# A nanobody interface on a CheW-like domain

An arginine, long and positively charged, sits among the largely nonpolar loop residues that form this binding site. The target is a CheW-like domain-containing protein from Gammaproteobacteria, and the binder is a nanobody, numbered sequentially along its chain. Every structure and binding outcome here comes from computation rather than experiment.

Target sequence: MIEQNFIQKTALDVSLITLVDRTLALPSSAIVEVIHVIVPQVVGKMPRWFLGFLPWQGLRIPFVSFEGICGAGFKINNTSNILILKTITPTLQCKFIALLIQDVPMVCPITEDMVIDVVGDLSKYELENIKINEFVAKIPDIPSVEKLLVQTGVLV

Starting binder: QVQLVESGGGLVQAGGSLRLSCAASGRTESIFFIGWFRQAPGKERDIVAAIYWETGTTYYADSVKGRFTISRDNAKNTVYLQMNSLKPEDTAVYYCNAVVLDDETDTRYFSWGQGTQVTVSS

Here is the predicted structure of the unmutated complex.
Amino acid sequence: MIEQNFIQKTALDVSLITLVDRTLALPSSAIVEVIHVIVPQVVGKMPRWFLGFLPWQGLRIPFVSFEGICGAGFKINNTSNILILKTITPTLQCKFIALLIQDVPMVCPITEDMVIDVVGDLSKYELENIKINEFVAKIPDIPSVEKLLVQTGVLV
Amino acid sequence: QVQLVESGGGLVQAGGSLRLSCAASGRTESIFFIGWFRQAPGKERDIVAAIYWETGTTYYADSVKGRFTISRDNAKNTVYLQMNSLKPEDTAVYYCNAVVLDDETDTRYFSWGQGTQVTVSS
Repeated sequence: MIEQNFIQKTALDVSLITLVDRTLALPSSAIVEVIHVIVPQVVGKMPRWFLGFLPWQGLRIPFVSFEGICGAGFKINNTSNILILKTITPTLQCKFIALLIQDVPMVCPITEDMVIDVVGDLSKYELENIKINEFVAKIPDIPSVEKLLVQTGVLV
Repeated sequence: QVQLVESGGGLVQAGGSLRLSCAASGRTESIFFIGWFRQAPGKERDIVAAIYWETGTTYYADSVKGRFTISRDNAKNTVYLQMNSLKPEDTAVYYCNAVVLDDETDTRYFSWGQGTQVTVSS
């Protein structure tokens, strides 16, 4: 008769997402799927960071480069993947966006005390620089990205 | 501007091979990728294969995987599509397409070649 009192630290699964020049931190629950890069439906003249519309599960969802939105370079290589992300803004009709990523996300179970704020530059689409274990990452401002996509006419 | 010229199409028996070429000229350093597309009579234009310019990463449509190979010759600014084990359903006009990143306008656009006919007889 062992009473095991499991003191469960509340852990949040955070996905660390590699881009060309930075790492993003997102709740793992916001990620729907990771798929291999495919050629998107390319439309007319658009901003460099808008890669096209991705056919996914009967939908056409916007496919973008986050570091491109921030003004940096991006590329597609053999380790590139597409991350399907849930949108946050409740009024959007489209519930998903696709990001170009550079590897498979790494899932880190963390507790609140493991997240350390660090100093660093932030684009206007980034909220915070943090450190988790040995990894420095940025928390993206997903609502601001969604607003940009609505203003560009590629997200409803 | 980027200009594309396709060549290498023709008539071939089923099971045969052809090699298409897409020669790029102009501001080729601005190319993001070059893709081959095909359009059969009465059908829409579909992606066949693509190669990303900087990295050489390749993409293939499922219908051609294992049969077609895309490659490039950087010295000639030319992309090739090697088509093996050809089937009658591969009959189409094949188009080369470049997606170009324009640093001056911070935009992207695309350019199409004129097309080359491939006919696979049974």

In the starting model, the binder's CDR3 follows the target from Val42 to Phe50, passing that arginine, Arg48. CDR1 and CDR2 meet the target around Val39 and from Phe74 to Asn78. Each mutant is built on the running best and compared with it, and every change is made in the binder.

## The CDR2 threonines and CDR3 aspartates

The first mutant combines T55S and T57E. Both threonines hydrogen-bond to the backbone of the target's Ile76 and lie against its Asn77. With these changes, the binder appears in the model to bind less tightly, and the starting design stays. No reliable pose emerges. Serine gives up a methyl group and glutamate adds length and charge, so either could disturb a close fit.

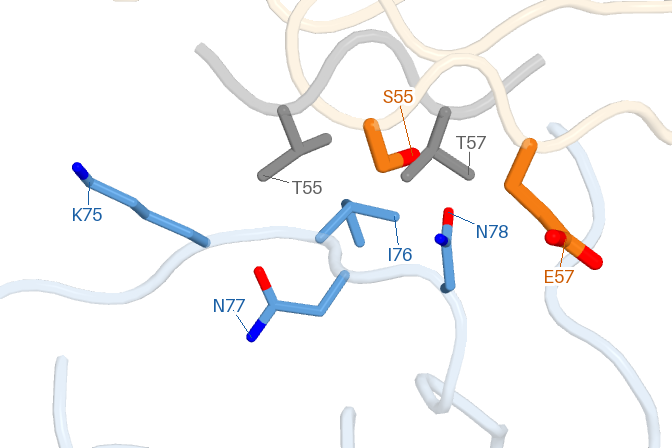
T55S and T57E beside the target's Lys75 to Asn78, with old side chains in gray, new ones in orange and target residues in blue. Here and below, any dashes link polar atoms that lie close in one sampled model; the description keeps to bonds found in a majority of the models.

D103E and D106G both concern the target's Arg48, which forms a salt bridge with the binder's Asp103 and a backbone-to-backbone hydrogen bond with its Asp106. The predicted call is greatly reduced binding, and the pair is dropped. The binder's placement becomes uncertain. Glycine can still make backbone bonds, but its flexibility may loosen the loop that presents them.

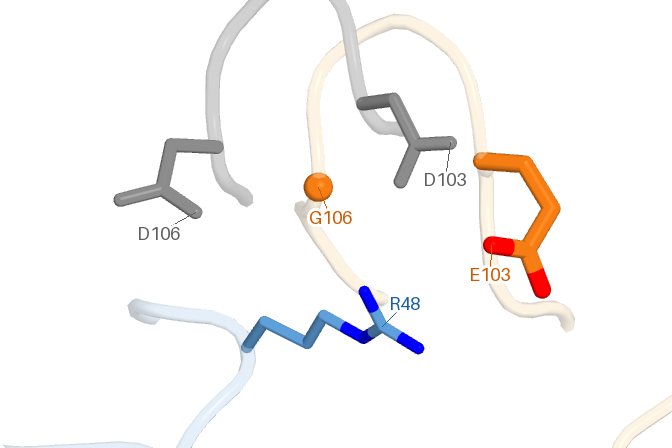
D106G and D103E near the target's Arg48.

Next, T57V accompanies D103E, replacing the threonine bonded to the backbone of the target's Ile76 and Asn78 and the aspartate paired with its Arg48. There is reason to expect stronger binding, and this mutant becomes the running best. Val57 still rests on the target's Asn77 and Asn78 without those hydrogen bonds, while Glu103 holds no steady contact. Lost interactions do not explain the gain. Since Glu103 is tolerated here, however, D106G is the likelier cause of the preceding setback.

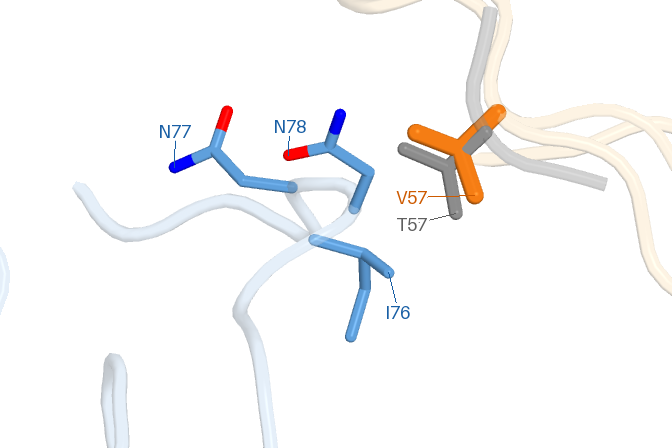
T57V beside the target's Ile76, Asn77 and Asn78.

## Nonpolar contacts and the CDR3 backbone

F32Y and L101K alter neighbors of the target's Phe74. The binder's Phe32 also touches the target's Ile76, and its Leu101 touches Arg48. It seems from the prediction that this variant binds much less strongly than the running best, which is kept. No dependable pose results. A hydroxyl may be costly on this oily patch, and lysine would bring a positive charge toward the arginine.

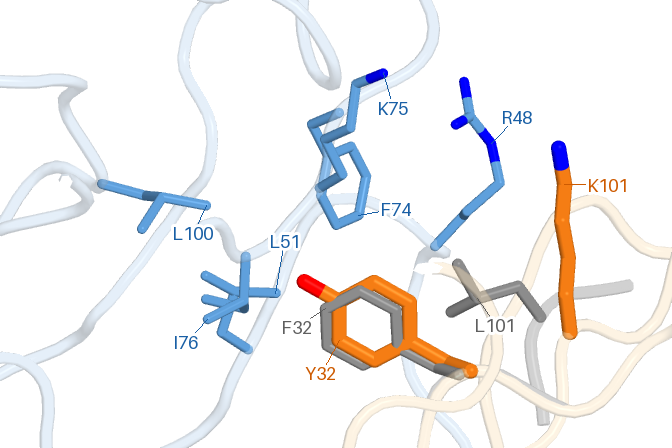
F32Y and L101K, laid onto the earlier design's pose, near the target's Arg48, Leu51, Phe74 and Ile76.

F33A shortens the ring resting on the target's Val39, while R108L replaces an arginine that hydrogen-bonds to the backbone of the target's Met46 and Phe50. With both, the modelled binder appears to bind far less tightly, and neither is retained. The model cannot settle on an arrangement, perhaps because nonpolar cover and a polar anchor disappear together.

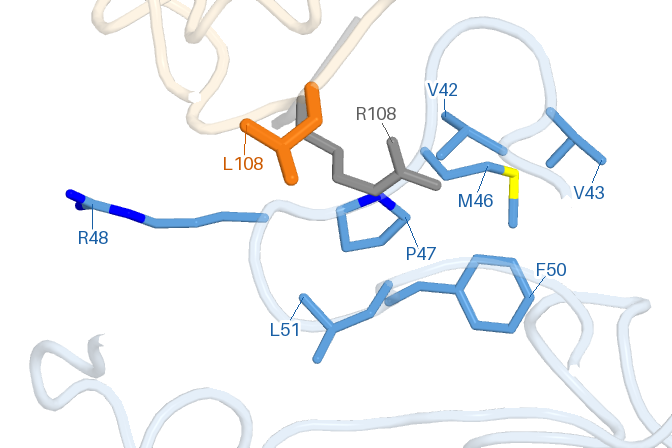
R108L among the target's Val42, Met46, Arg48, Phe50 and Leu51.

Y59F removes the hydroxyl from a ring lying on the target's Ile38 and Val39, and T107W enlarges a residue touching its Lys45. Binding is predicted to fall, so the pair is set aside. Phe59 keeps the same partners, and Trp107 extends to the target's Met46 and Pro47. Elsewhere, the binder's Ile47 leaves the target's Val39 and its Phe110 leaves Gly44. The bulky indole may gain local contact by displacing the rest of the interface.

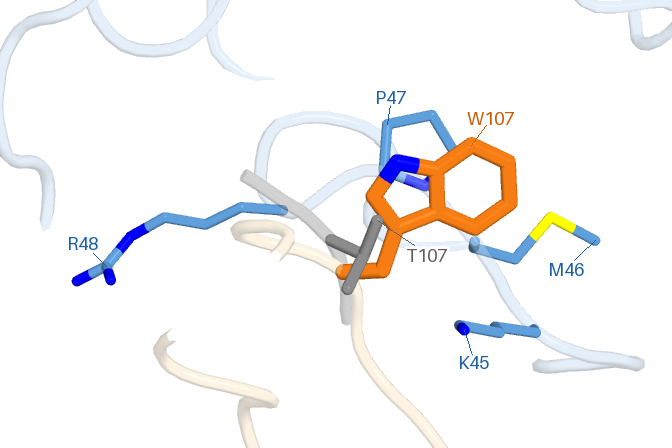
T107W alongside the target's Lys45 to Arg48.

F32Y returns with Y59R, changing the rings against the target's Phe74 and Ile76 and against its Ile38 and Val39, respectively. There is reason to expect much weaker binding, and the running best stands. The complex is poorly defined. Arginine's charge is a plausible mismatch for these nonpolar partners, although F32Y remains equally suspect.

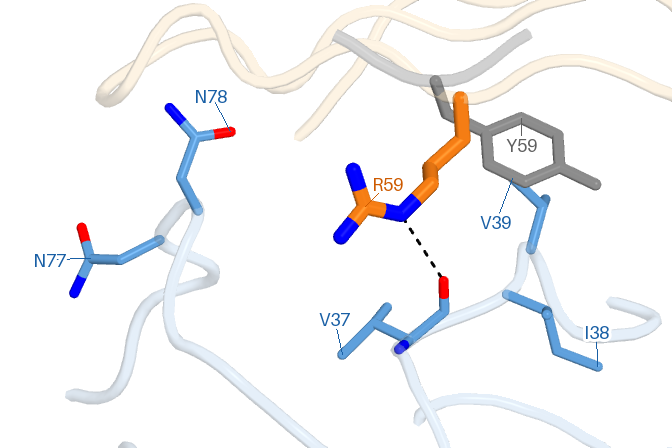
Y59R near the target's Val37, Ile38 and Val39.

## The flanking positions of CDR2 and CDR3

T55I replaces the threonine hydrogen-bonded to the backbone of the target's Ile76, and Y109I replaces a tyrosine that only grazes its Lys45. This variant seems, by computation, to bind far less strongly than the running best and is discarded. Its position on the target is unresolved. Isoleucine cannot supply threonine's hydroxyl, but the earlier serine mutant retained one and also lost ground, so shape may matter too.

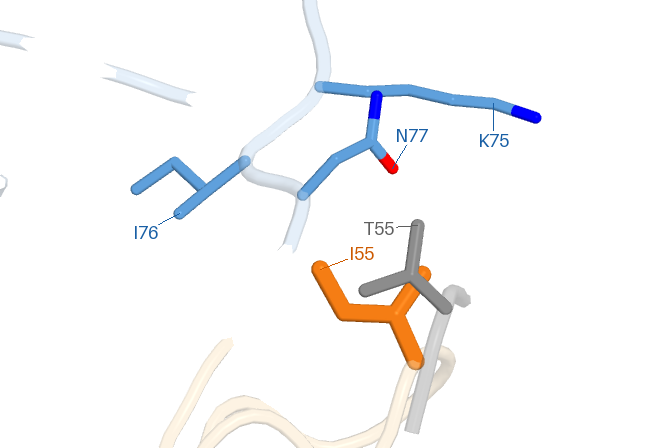
T55I beside the target's Lys75, Ile76 and Asn77.

Y52V shrinks the ring against the target's Ile76, while L101Q makes the residue between its Arg48 and Phe74 polar. With this pair, the binder is predicted to hold less tightly, and the changes go no further. There is no trustworthy pose to inspect. Valine may be too short, and glutamine, like lysine, may be too polar for the leucine's place.

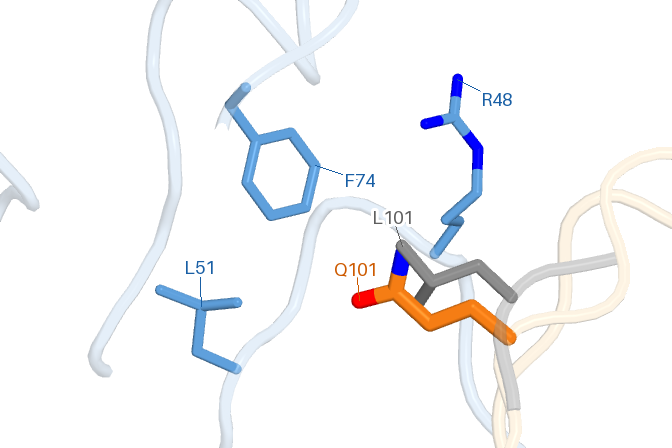
L101Q near the target's Arg48, Leu51 and Phe74.

V99F and D106W both add large rings. The binder's Val99 brushes the target's Val42, while its Asp106 now engages Arg48 through both backbone and salt bridge. The computed call is sharply reduced binding, and the pair is rejected. No convincing complex forms in the model. Crowding is possible, and tryptophan, like glycine, lacks the carboxylate that complements the arginine.

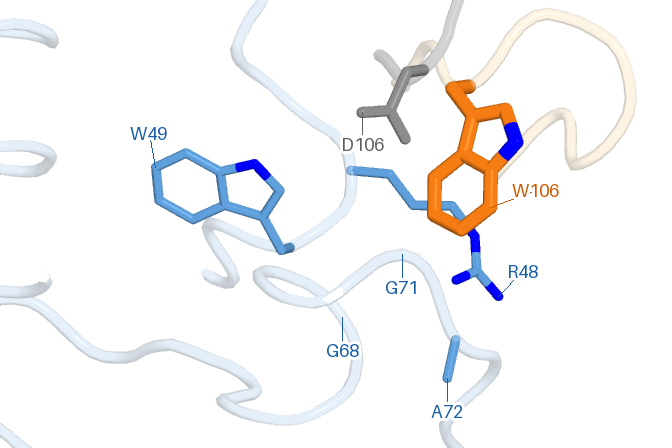
D106W near the target's Arg48, Trp49, Gly68, Gly71 and Ala72.

R108L reappears with Y109M, replacing the arginine bonded to the target's Met46 and Phe50 and the tyrosine at the edge of its Lys45. There is reason to expect weaker binding, so the running best is unchanged. Leu108 makes backbone bonds to the target's Lys45 and Met46 but loses Phe50 and Leu51, while Met109 settles against Lys45. The salt bridge from the binder's Glu54 to the target's Lys75 also disappears. Backbone pairing thus survives, but leucine apparently cannot replace arginine's reach and hydrogen-bond donors.

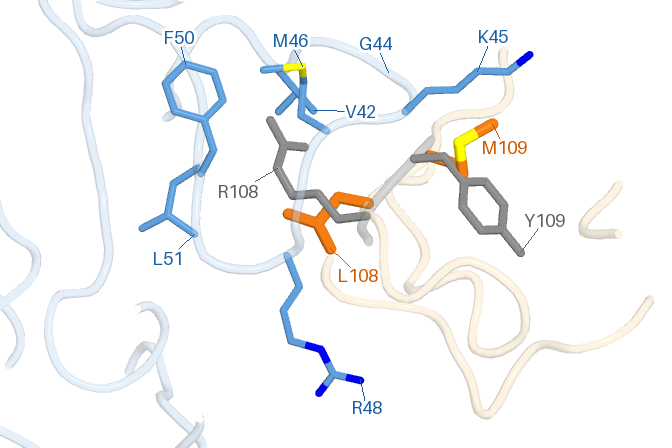
R108L and Y109M near the target's Lys45, Met46, Arg48, Phe50 and Leu51.

## The surface from Val37 to Lys45

Y52L exchanges the ring on the target's Ile76 for an aliphatic chain, and T107S trims the threonine on its Lys45. This variant is predicted to bind much more strongly than the running best and takes its place. Leu52 lies on the target's Val37 and Val39, while Ser107 only skims Met46 to Arg48. The binder's Phe32 trades the target's Phe74 for Pro40, and its Phe33 gains Pro40 and Val42. The binder's Ile47 loses Val39, and its Glu54 loses Lys75. The binder appears to reseat on a nonpolar ridge that suits leucine, although neither change is tested alone.

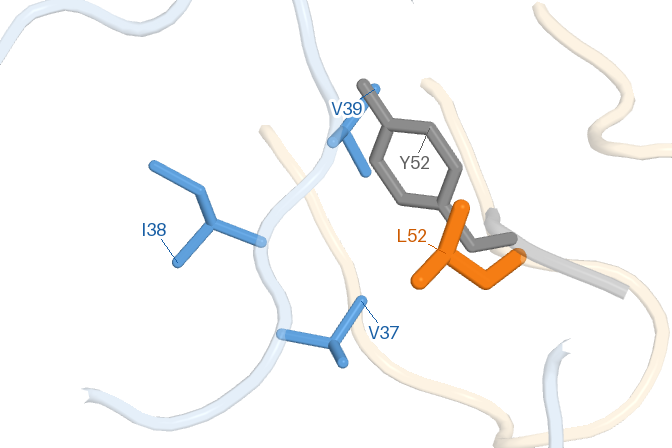
Y52L, with the old binder laid onto the new pose, beside the target's Val37, Ile38 and Val39.

L52I moves the branch point of the residue on the target's Val37 and Val39, and F110P replaces the ring spanning its Val42 to Gly44. With these changes, the modelled binder appears to bind much less tightly, and both are abandoned. Ile52 turns to the target's Ile76, and Pro110 retains only Gly44. Despite some gains elsewhere, the binder's Leu101, Glu103 and Arg108 lose the target's Leu51, Arg48 and Val42, respectively. Isoleucine may fit the ridge poorly, or proline may distort CDR3.

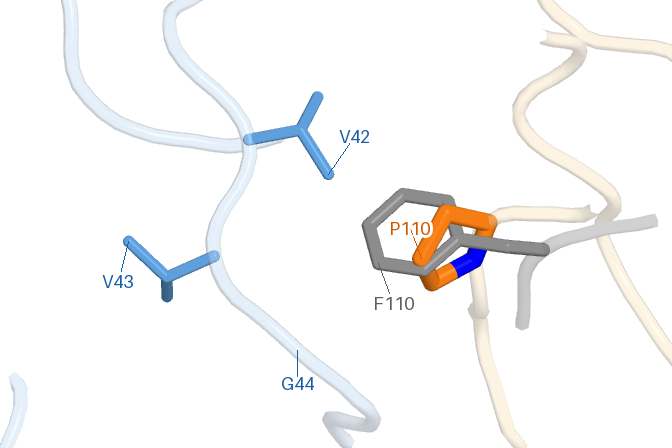
F110P beside the target's Val42, Val43 and Gly44.

L52K and V57P address the same ridge, where the binder's Leu52 rests on the target's Val37 and Val39 and its Val57 now makes only glancing contact. The prediction is a large drop in binding, and the pair is not carried forward. The docking is indeterminate. Lysine would put charge against valines, while proline could strain CDR2.

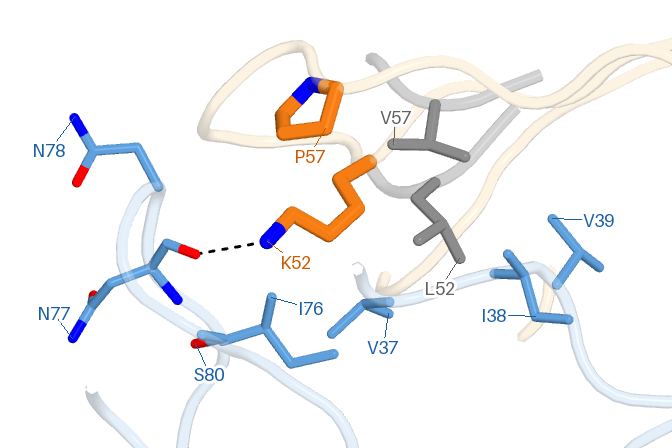
L52K and V57P near the target's Val37 to Val39 and Ile76 to Asn78.

L101I reshapes the leucine nestled among the target's Arg48, Leu51 and Phe74, and Y109W enlarges the tyrosine near its Lys45. There is reason to expect far weaker binding, and the running best remains. The model offers no secure placement. Both changes are chemically conservative, which suggests a problem of shape at one or both positions.

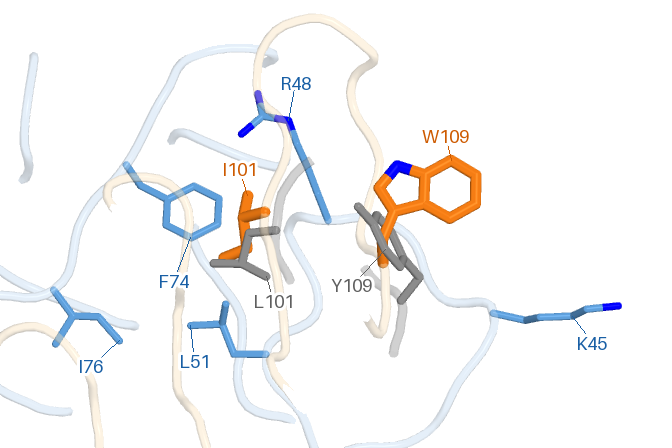
L101I and Y109W near the target's Lys45, Arg48, Leu51 and Phe74.

S107T restores threonine where serine skims the target's Met46 to Arg48, and F110E puts an acid in place of the ring on its Val42 to Gly44. In the prediction, this variant seems to bind more strongly than the running best, which it replaces. Thr107 regains the target's Lys45, Glu110 keeps only Val42, and the binder's Ala50 meets Val39. The methyl group may improve the fit, but no salt bridge appears to explain a benefit from glutamate. Serine is evidently dispensable, which points toward Leu52 for the earlier large gain.

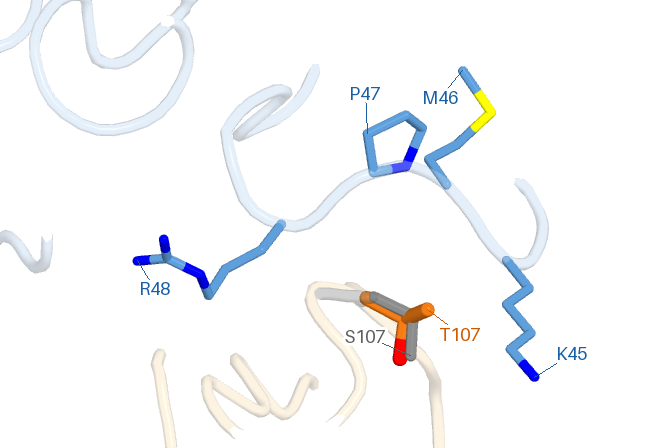
S107T alongside the target's Lys45 to Arg48.

T55Y and E103W introduce rings where the binder's Thr55 touches the target's Ile76 and Asn77 and its Glu103 lies against Arg48. With them, the binder is expected to bind far less tightly, and neither is adopted. No credible pose is found. Tyrosine may crowd a close-fitting position, while tryptophan removes a negative charge near the arginine.

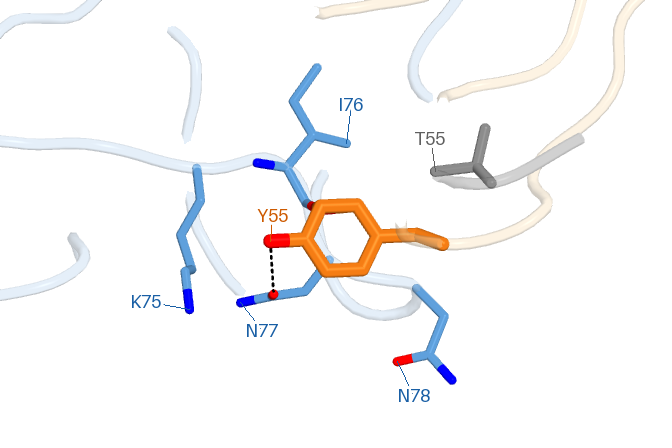
T55Y near the target's Lys75 to Asn78.

## What the target asks of a binder

The best design carries Y52L, T57V, D103E and F110E. It has a confidently modelled interface and is predicted to bind much more strongly than the start.

Final binder: QVQLVESGGGLVQAGGSLRLSCAASGRTESIFFIGWFRQAPGKERDIVAAILWETGVTYYADSVKGRFTISRDNAKNTVYLQMNSLKPEDTAVYYCNAVVLDEETDTRYESWGQGTQVTVSS

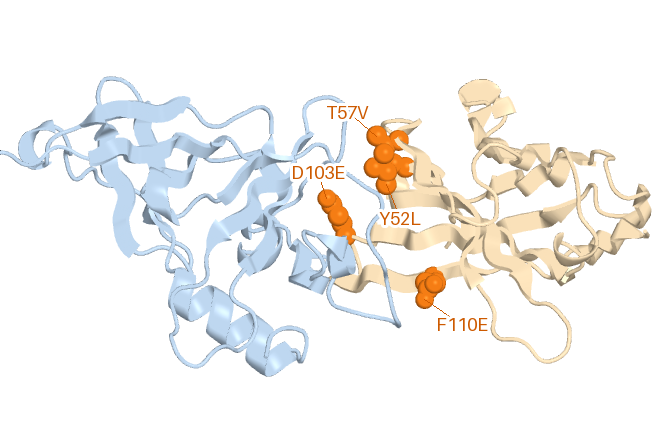
The whole final complex, with the target in pale blue, the binder in pale orange and side chains that differ from the start as orange spheres.

The predictions favor nonpolar cover of the target's Val37, Val39, Pro40 and Val42, supplied mainly by the binder's Phe32, Phe33, Leu52, Tyr59 and Val99. They also favor leucine at binder position 101, among the target's Arg48, Leu51 and Phe74, and compact threonines at 55 and 107, against the target's Ile76 and Lys45.

The favored polar anchors lie in CDR3. The binder's Asp106 pairs with the target's Arg48 by charge and by backbone, and its Arg108 hydrogen-bonds to the backbone of the target's Val43, Gly44, Met46 and Phe50. Binder positions 57, 103 and 110 seem more forgiving, since each gives up contacts in a mutant predicted to improve.

The predictions discourage losing those anchors, putting charge or polarity at binder positions 32, 52, 59 or 101, adding large rings along CDR3 or at 55, and introducing proline at 57 or 110. Even isoleucine for leucine warrants caution. Because every mutant pairs changes, these preferences for individual positions remain inferences.